Q: How does a binder cover a site where helix leucines and greasy strand residues lie next to charged aspartates? The target is a VOC family protein from Actinomycetes, and the binder is a nanobody.

Target: MLFTPGPGAERLASVAATLTVDDLSATQELLTDLGAEIVAPITVTPNGRRLIARHPDGATFEYVSH

Starting binder: EVQLVESGGGLVQPGGSLRLSCAASGFTLRRYLTAWYRQAPGKGRELVAGIFRNGLTVYADSVKGRFTISRDNAKNTLYLQMNSLRPEDTAVYYCAATGRLSGGSGAAITYWGQGTLVTVSS

This is the structural model for those sequences.
């Protein structure tokens, strides 16, 4: 239910939410600076690009840009 | 002492609007990823909207187009404007700030507020 459908997304154990951003590269830098772990790197998808990050509280989010 | 204090929750009919506020003290909100989460009865806490220190915003798909997050740096306050409210938006809404303690060299933590209840019911 919390997954975004598509290749690669099917293998994720748990994603708490999918979040839309305008600048995925800037978002990755900001996430790293605040202590999040990049679990899946920026990857091209049919609808754009995405990354997957684990926030410091342990929750995992998919960040997408179109 | 670090504090986040939410306000603005209440009872509202479907289609209505509310504006939540989160006043921060003891730290500068702008330096953190600041966000609204919500927790409906029997559910896990979910991220609704966030704003990064550089102003980039993120939204959960379920609220995009209806909710707007904003930050007033002069008042050290985070806001959530909630429009077109639906019964499924009923939850306790929490303000949170995530970041590193020592200006980017310390451990990462999340500060939480106590929550404000939003009830959307006919």
């Amino acid at each position: 239910m919390l997954f975004t459908p598509g290749p690669g997304a099917e293998r994720l154990a748990s994603v708490a939410a999918t979040l839309t951003v305008d600048d995925l590269s800037a978002t990755q830098e900001l996430l790293t600076d605040l202590g999040a772990e990049i679990v899946a790197p920026i990857t091209v998808t049919p609808n754009g690009r995405r990354l997957i990050a684990r926030h410091p509280d342990g929750a995992t989010f998919e960040y997408v840009s179109h | 002492e670090v504090q986040l204090v939410e306000s603005g929750g209440g009872l509202v009919q479907p289609g209505g609007s509310l504006r939540l506020s989160c006043a921060a003290s003891g730290f500068t909100l702008r330096r953190y990823l600041t966000a609204w989460y919500r927790q409906a009865p029997g559910k896990g806490r979910e991220l609704v909207a966030g704003i990064f220190r550089n102003g980039l915003t993120v939204y959960a798909d379920s609220v995009k187009g209806r909710f707007t997050i904003s930050r007033d740096n002069a008042k050290n306050t985070l806001y959530l404007q909630m429009n077109s409210l639906r019964p499924e938006d009923t939850a306790v809404y929490y303000c949170a700030a995530t970041g590193r303690l020592s200006g980017g060299s310390g451990a990462a933590i999340t500060y939480w507020g106590q929550g404000t209840l939003v009830t959307v019911s006919s």

A: It has to bury hydrophobic surface without stranding polar groups. Every structure and outcome here is a computed prediction, with no binding measured. Numbering is sequential along each chain, and residues are the binder's unless marked as the target's.

Q: Phe52 in CDR2 rests against target helix residues Thr27, Leu30, Leu31 and Leu34. Does Phe52 to Val make a better binder?

A: No, a worse one is predicted, with no reliable pose. Valine is probably too short to span that patch.

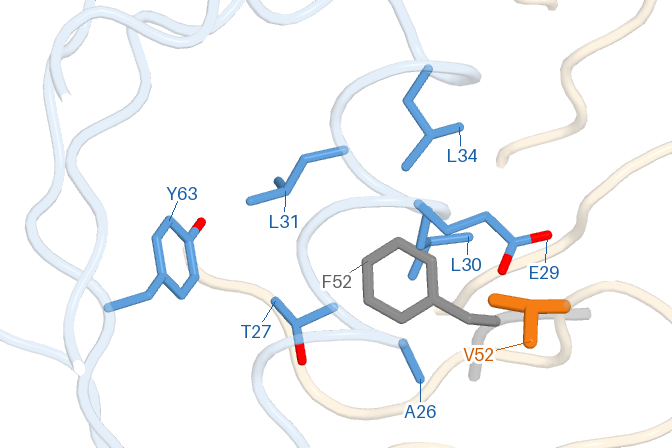
Phe52 to Val near target Leu30 and Leu31, with the old side chain gray, the new orange and target residues blue. Throughout, dashed lines are the polar contacts of just the one model drawn; some don't hold up in repeat predictions, and the text doesn't count them.

Q: If we make Phe52 to Gly at that same patch, do we lose affinity?

A: Yes, predicted affinity falls, and the binder's placement becomes uncertain. Glycine presumably leaves the leucines uncovered.

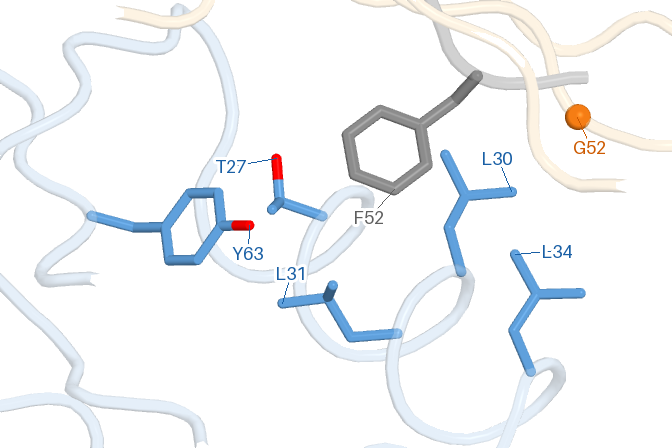
Phe52 to Gly near target Leu30, Leu31 and Leu34.

Q: In CDR3, Ser102 has no steady contact and Ala108 leans on target Pro56. Rate Ser102 to Asp with Ala108 to Gly for affinity.

A: Positive, the prediction says, making this the best design so far. Gly108 only grazes target Pro56 and the pose shifts: Thr110 hydrogen-bonds to target Asp57 and Leu56 meets target Leu30, while Phe52, Arg53 and Arg100 give up some helix contact. Glycine may let the loop resettle, but neither change is isolated.

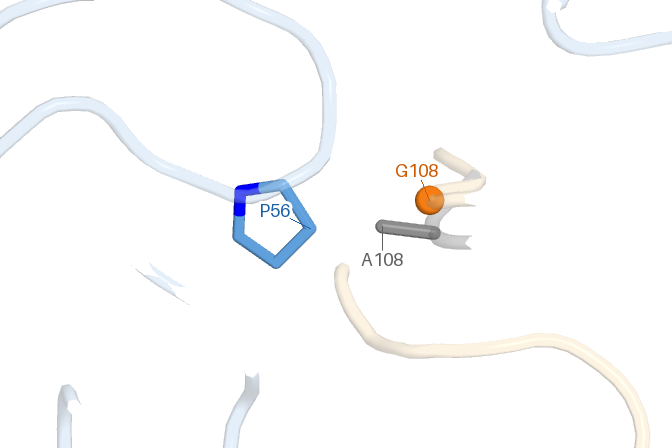
Ala108 to Gly beside target Pro56, with the old binder laid onto the new pose.

Q: Tyr32 in CDR1 brushes target Leu34, and Thr110 has that new hydrogen bond. How does Tyr32 to Phe with Thr110 to Ile alter recognition?

A: Modelled recognition worsens. The pose shifts, and Ile110 touches target Asp57 without hydrogen-bonding, which may contribute.

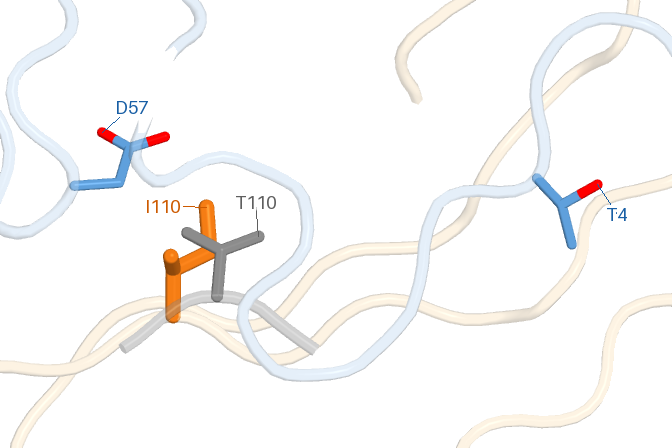
Thr110 to Ile near target Thr4 and Asp57.

Q: In the best design so far, Phe52 covers target Thr27, Leu30 and Leu31. Does Phe52 to Arg weaken or strengthen the grip?

A: It greatly weakens the predicted grip, leaving no dependable pose. A charge likely sits badly among leucines.

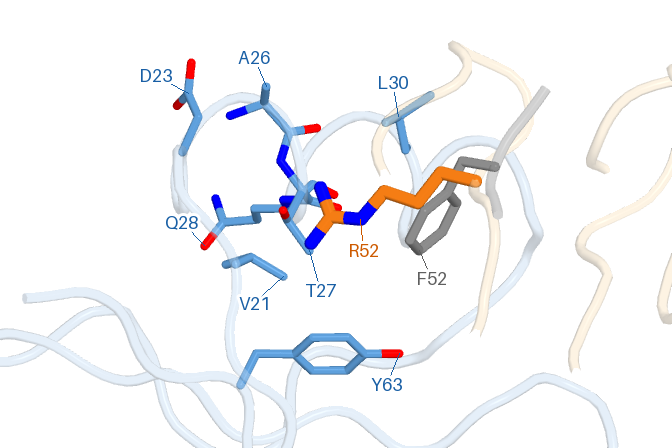
Phe52 to Arg, overlaid near target Thr27 and Leu30.

Q: Verdict on Phe52 to Tyr, against the same helix?

A: Strongly detrimental in the model, with no settled placement. The ring survives, so the added hydroxyl probably lacks room or a partner.

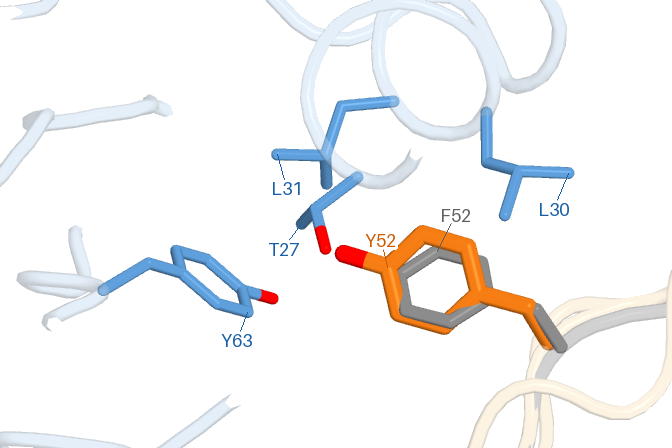
Phe52 to Tyr, overlaid near target Leu30, Leu31 and Tyr63.

Q: Tyr32 grazes target Leu34, Asn54 touches target Leu30, Tyr59 pairs backbones with target Thr20, and Thr98 meets target Asp57. Do Tyr32 to Ile, Asn54 to Asp, Tyr59 to Ala and Thr98 to Asp make a better binder?

A: No, a far worse one is predicted, without a clear pose. New negative charges beside a leucine and an aspartate are plausible culprits.

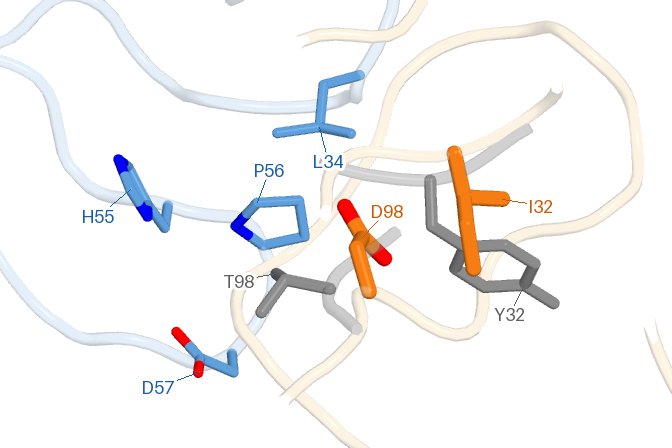
Thr98 to Asp and Tyr32 to Ile, overlaid near target Leu34 and Asp57.

Q: Arg100 in CDR3 now only skims target Leu34 and Gly35. With Arg100 to Gly, do we lose affinity?

A: Yes, computed affinity falls sharply and the pose is uncertain. Such light contacts don't explain it, though glycine might loosen the loop.

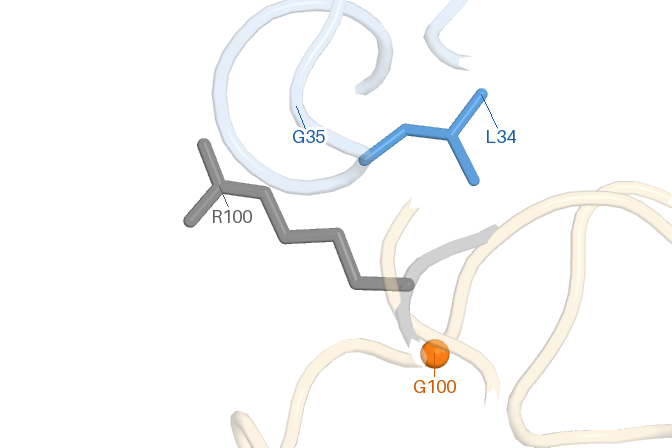
Arg100 to Gly, overlaid near target Leu34 and Gly35.

Q: Val58 in CDR2 presses on target strand residues Leu19, Val21 and Tyr63. Is Val58 to Ala positive, negative or null?

A: Positive, by prediction, and it is carried forward. Ala58 touches the strands lightly and the pose shifts. Leu56 leaves target Leu30, but Phe52 regains target Leu34 and Arg100 hydrogen-bonds to the backbone of target Asp33. Less bulk here may seat the binder better on the helix.

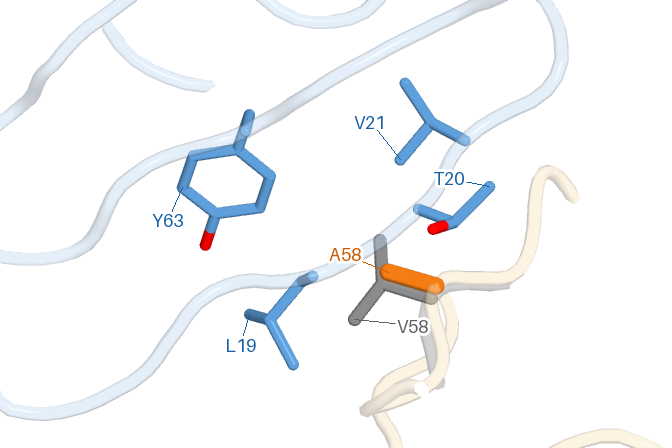
Val58 to Ala near target Leu19, Val21 and Tyr63.

Q: Arg53 lies on target Leu30 and salt-bridges target Asp33, while Arg100 bonds to the backbone of target Thr32 and Asp33. Gly99 and Gly108 graze target Leu34. How do Arg53 to Ile, Gly99 to Ala, Arg100 to Gly and Gly108 to Ala alter recognition?

A: Predicted recognition worsens greatly, and no convincing pose emerges. Losing both arginines probably removes the polar hold on the helix end.

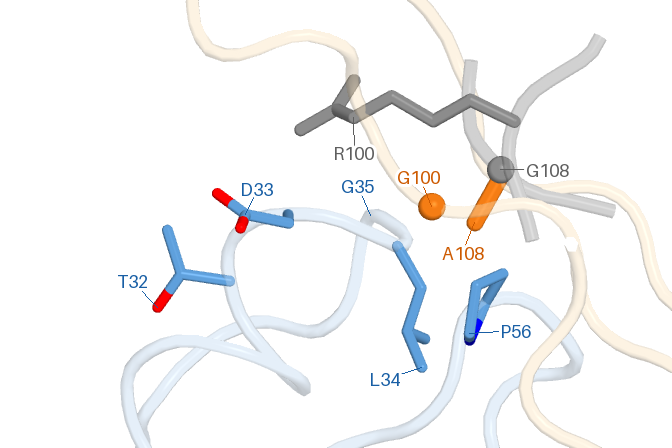
Arg100 to Gly and Gly108 to Ala, overlaid near target Asp33 and Pro56.

Q: Leu56 rests on target Val21 and Asp23, and Arg53 has its salt bridge. Does Arg53 to Tyr with Leu56 to His weaken or strengthen the grip?

A: It weakens the modelled grip severely. The binder sits differently, with Tyr53 on target Leu19 and Tyr63 and His56 hydrogen-bonded to target Asp57. These contacts apparently cannot replace the original arrangement.

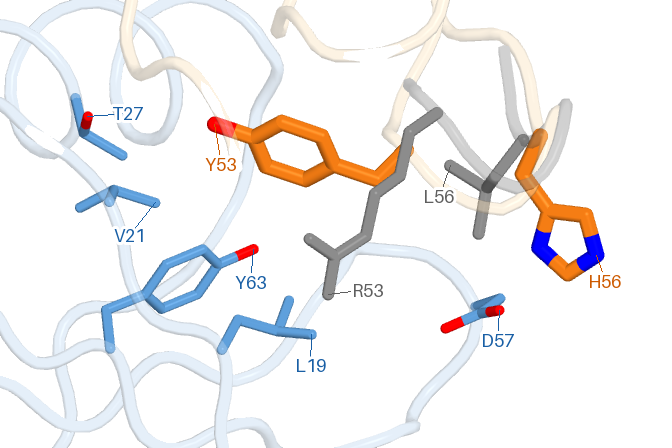
Arg53 to Tyr and Leu56 to His near target Leu19, Asp57 and Tyr63, with the old binder laid onto the new pose.

Q: Arg53 pairs with target Asp33 and Tyr59 with target Thr20; Thr98 touches target Pro56 and Gly99 skims target Leu34. Verdict on Arg53 to Ser, Tyr59 to Ser, Thr98 to Leu and Gly99 to Ser?

A: Heavily detrimental, as computed, with no trustworthy pose. The missing salt bridge is one suspect among several.

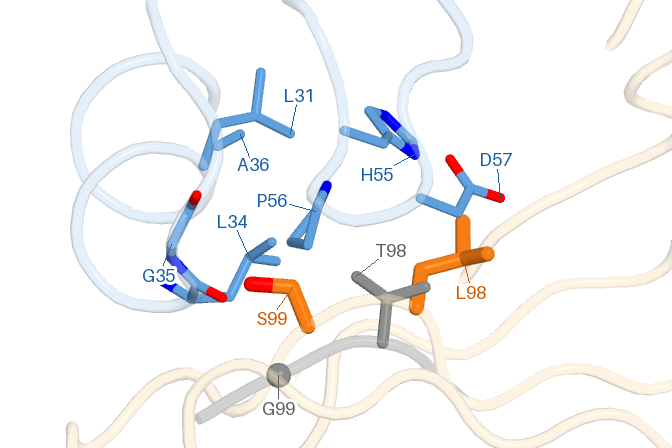
Thr98 to Leu and Gly99 to Ser, overlaid near target Leu34 and Pro56.

Q: Tyr32 now lacks a steady contact. Does Tyr32 to Phe alone make a better binder?

A: No, it is predicted to be about the same. Phe32 finds no lasting partner either, so the hydroxyl seems dispensable. Tyr32 stays.

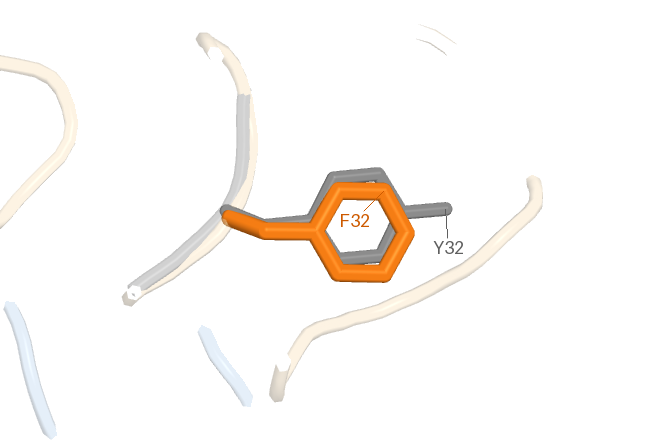
Tyr32 to Phe, with no target residue close enough to draw.

Q: Thr34 in CDR1 and Leu101 and Ala107 in CDR3 have no stable contacts, and Ile109 brushes target Pro56. With Thr34 to Ser, Leu101 to Pro, Ala107 to Pro and Ile109 to Lys, do we lose affinity?

A: No, we gain predicted affinity, and this becomes the best design so far. The changed residues add no contacts, but Ala58 settles on target Leu19 and Leu56 trades target Val21 for target Thr27. The prolines may stiffen CDR3 usefully, though no single change can take credit.

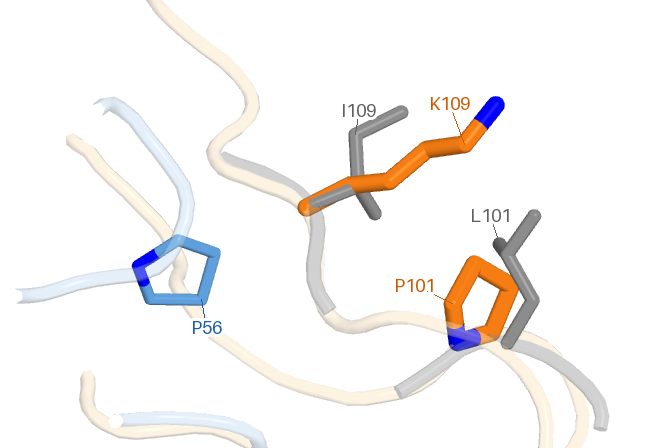
Ile109 to Lys and Leu101 to Pro, with target Pro56.

Q: Thr110 now just grazes target Asp57. Rate Thr110 to Ile for affinity.

A: Null, most likely, in the model, so Thr110 stays. Ile110 rests against target Asp57, and unlike in the earlier round, there is no hydrogen bond to lose, which may explain the tolerance.

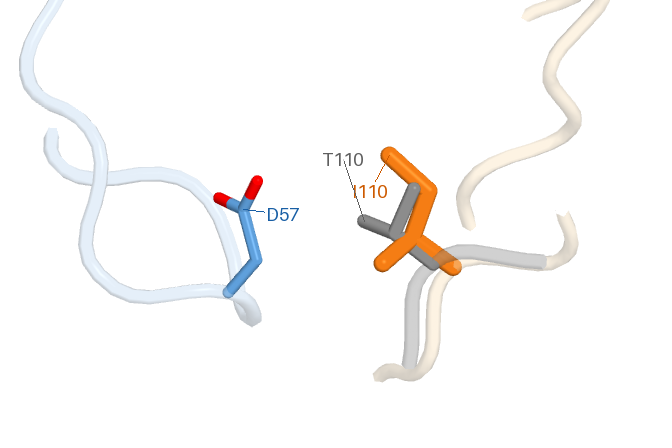
Thr110 to Ile beside target Asp57.

Q: Arg53 holds target Leu30 and Asp33, Leu56 meets target Thr27, and Thr98 and, faintly, Lys109 touch target Pro56. How do Arg53 to Asn, Leu56 to Asn, Thr98 to Ala and Lys109 to Val alter recognition?

A: Computed recognition becomes far worse, with placement unresolved. Losing both the salt bridge and hydrophobic packing could account for it.

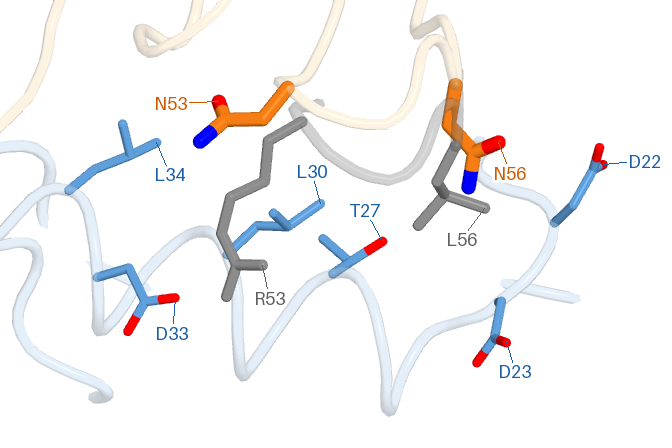
Leu56 to Asn and Arg53 to Asn near target Thr27, Leu30 and Asp33.

Q: Phe52 covers the target's helix leucines, and Thr57 skims target Thr20 and Val21. Does Phe52 to Arg with Thr57 to Tyr weaken or strengthen the grip?

A: The expected grip is far weaker, with no reliable pose. Arg52 was damaging alone, so it may suffice as the cause.

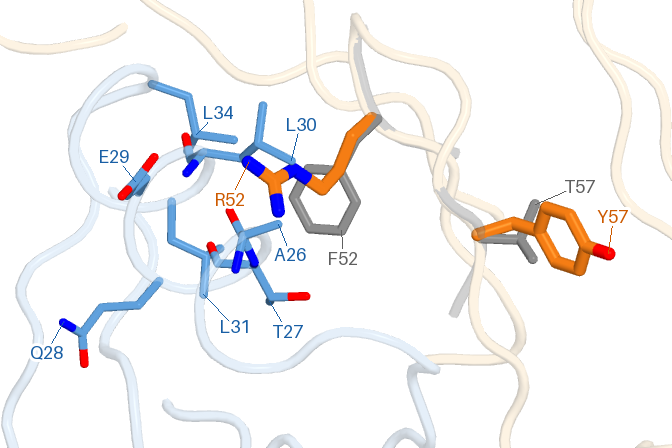
Phe52 to Arg and Thr57 to Tyr, overlaid with target Thr27, Leu30 and Leu34.

Q: Leu33 touches target Leu34, Thr57 skims the target strand, Ala58 meets target Leu19, and Arg100 bonds to the target's helix end. Verdict on Leu33 to Glu, Thr57 to Gln, Ala58 to Phe and Arg100 to Tyr?

A: Very detrimental, by prediction, and the pose is undetermined. Buried charge, crowding at position 58 and lost hydrogen bonds could each contribute.

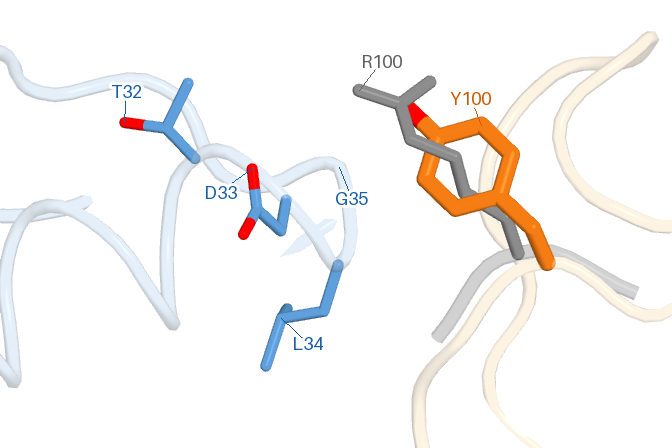
Arg100 to Tyr, overlaid near target Thr32, Asp33 and Leu34.

Q: Thr57 brushes target Thr20 and Val21, and Lys109 brushes target Pro56. Do Thr57 to Val and Lys109 to Val make a better binder?

A: No, the prediction is essentially unchanged, and neither is kept. Both valines make the same glancing contacts, probably too slight to matter.

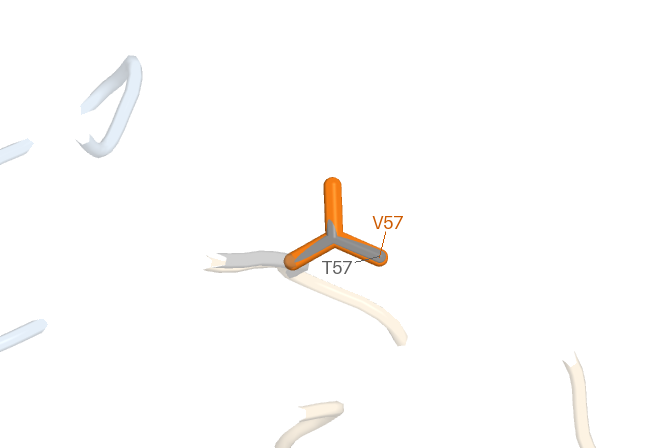
Thr57 to Val, with no target residue close enough to draw.

Q: Which design is best overall?

A: The one carrying Thr34 to Ser, Val58 to Ala, Leu101 to Pro, Ser102 to Asp, Ala107 to Pro, Ala108 to Gly and Ile109 to Lys. It is predicted to be far better than the start, with a confidently modelled interface.

Final binder: EVQLVESGGGLVQPGGSLRLSCAASGFTLRRYLSAWYRQAPGKGRELVAGIFRNGLTAYADSVKGRFTISRDNAKNTLYLQMNSLRPEDTAVYYCAATGRPDGGSGPGKTYWGQGTLVTVSS

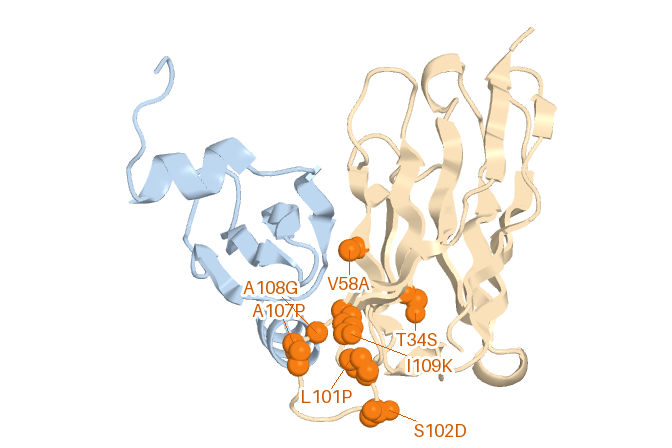
The final complex, with the target pale blue, the binder pale orange and changed side chains as orange spheres.

Q: What does this target want from a binder?

A: The predictions favor hydrophobic cover for the target's helix leucines, from Phe52 alongside Leu33. At the helix end they favor Arg100, which bonds to backbone, and probably Arg53, whose salt bridge to target Asp33 is never tested alone. On the strands, framework Tyr37 and Leu47 cover target Phe61, Tyr59 and Asp61 hydrogen-bond to target Thr20, and a small alanine suits position 58. Glycine and prolines in CDR3 appear in favorable combinations, perhaps by shaping the loop.

They argue against a smaller, charged or hydroxyl-bearing residue at 52, against glycine at 100 and, less certainly, against replacing Arg53 or placing acidic side chains beside the target's leucines and aspartates.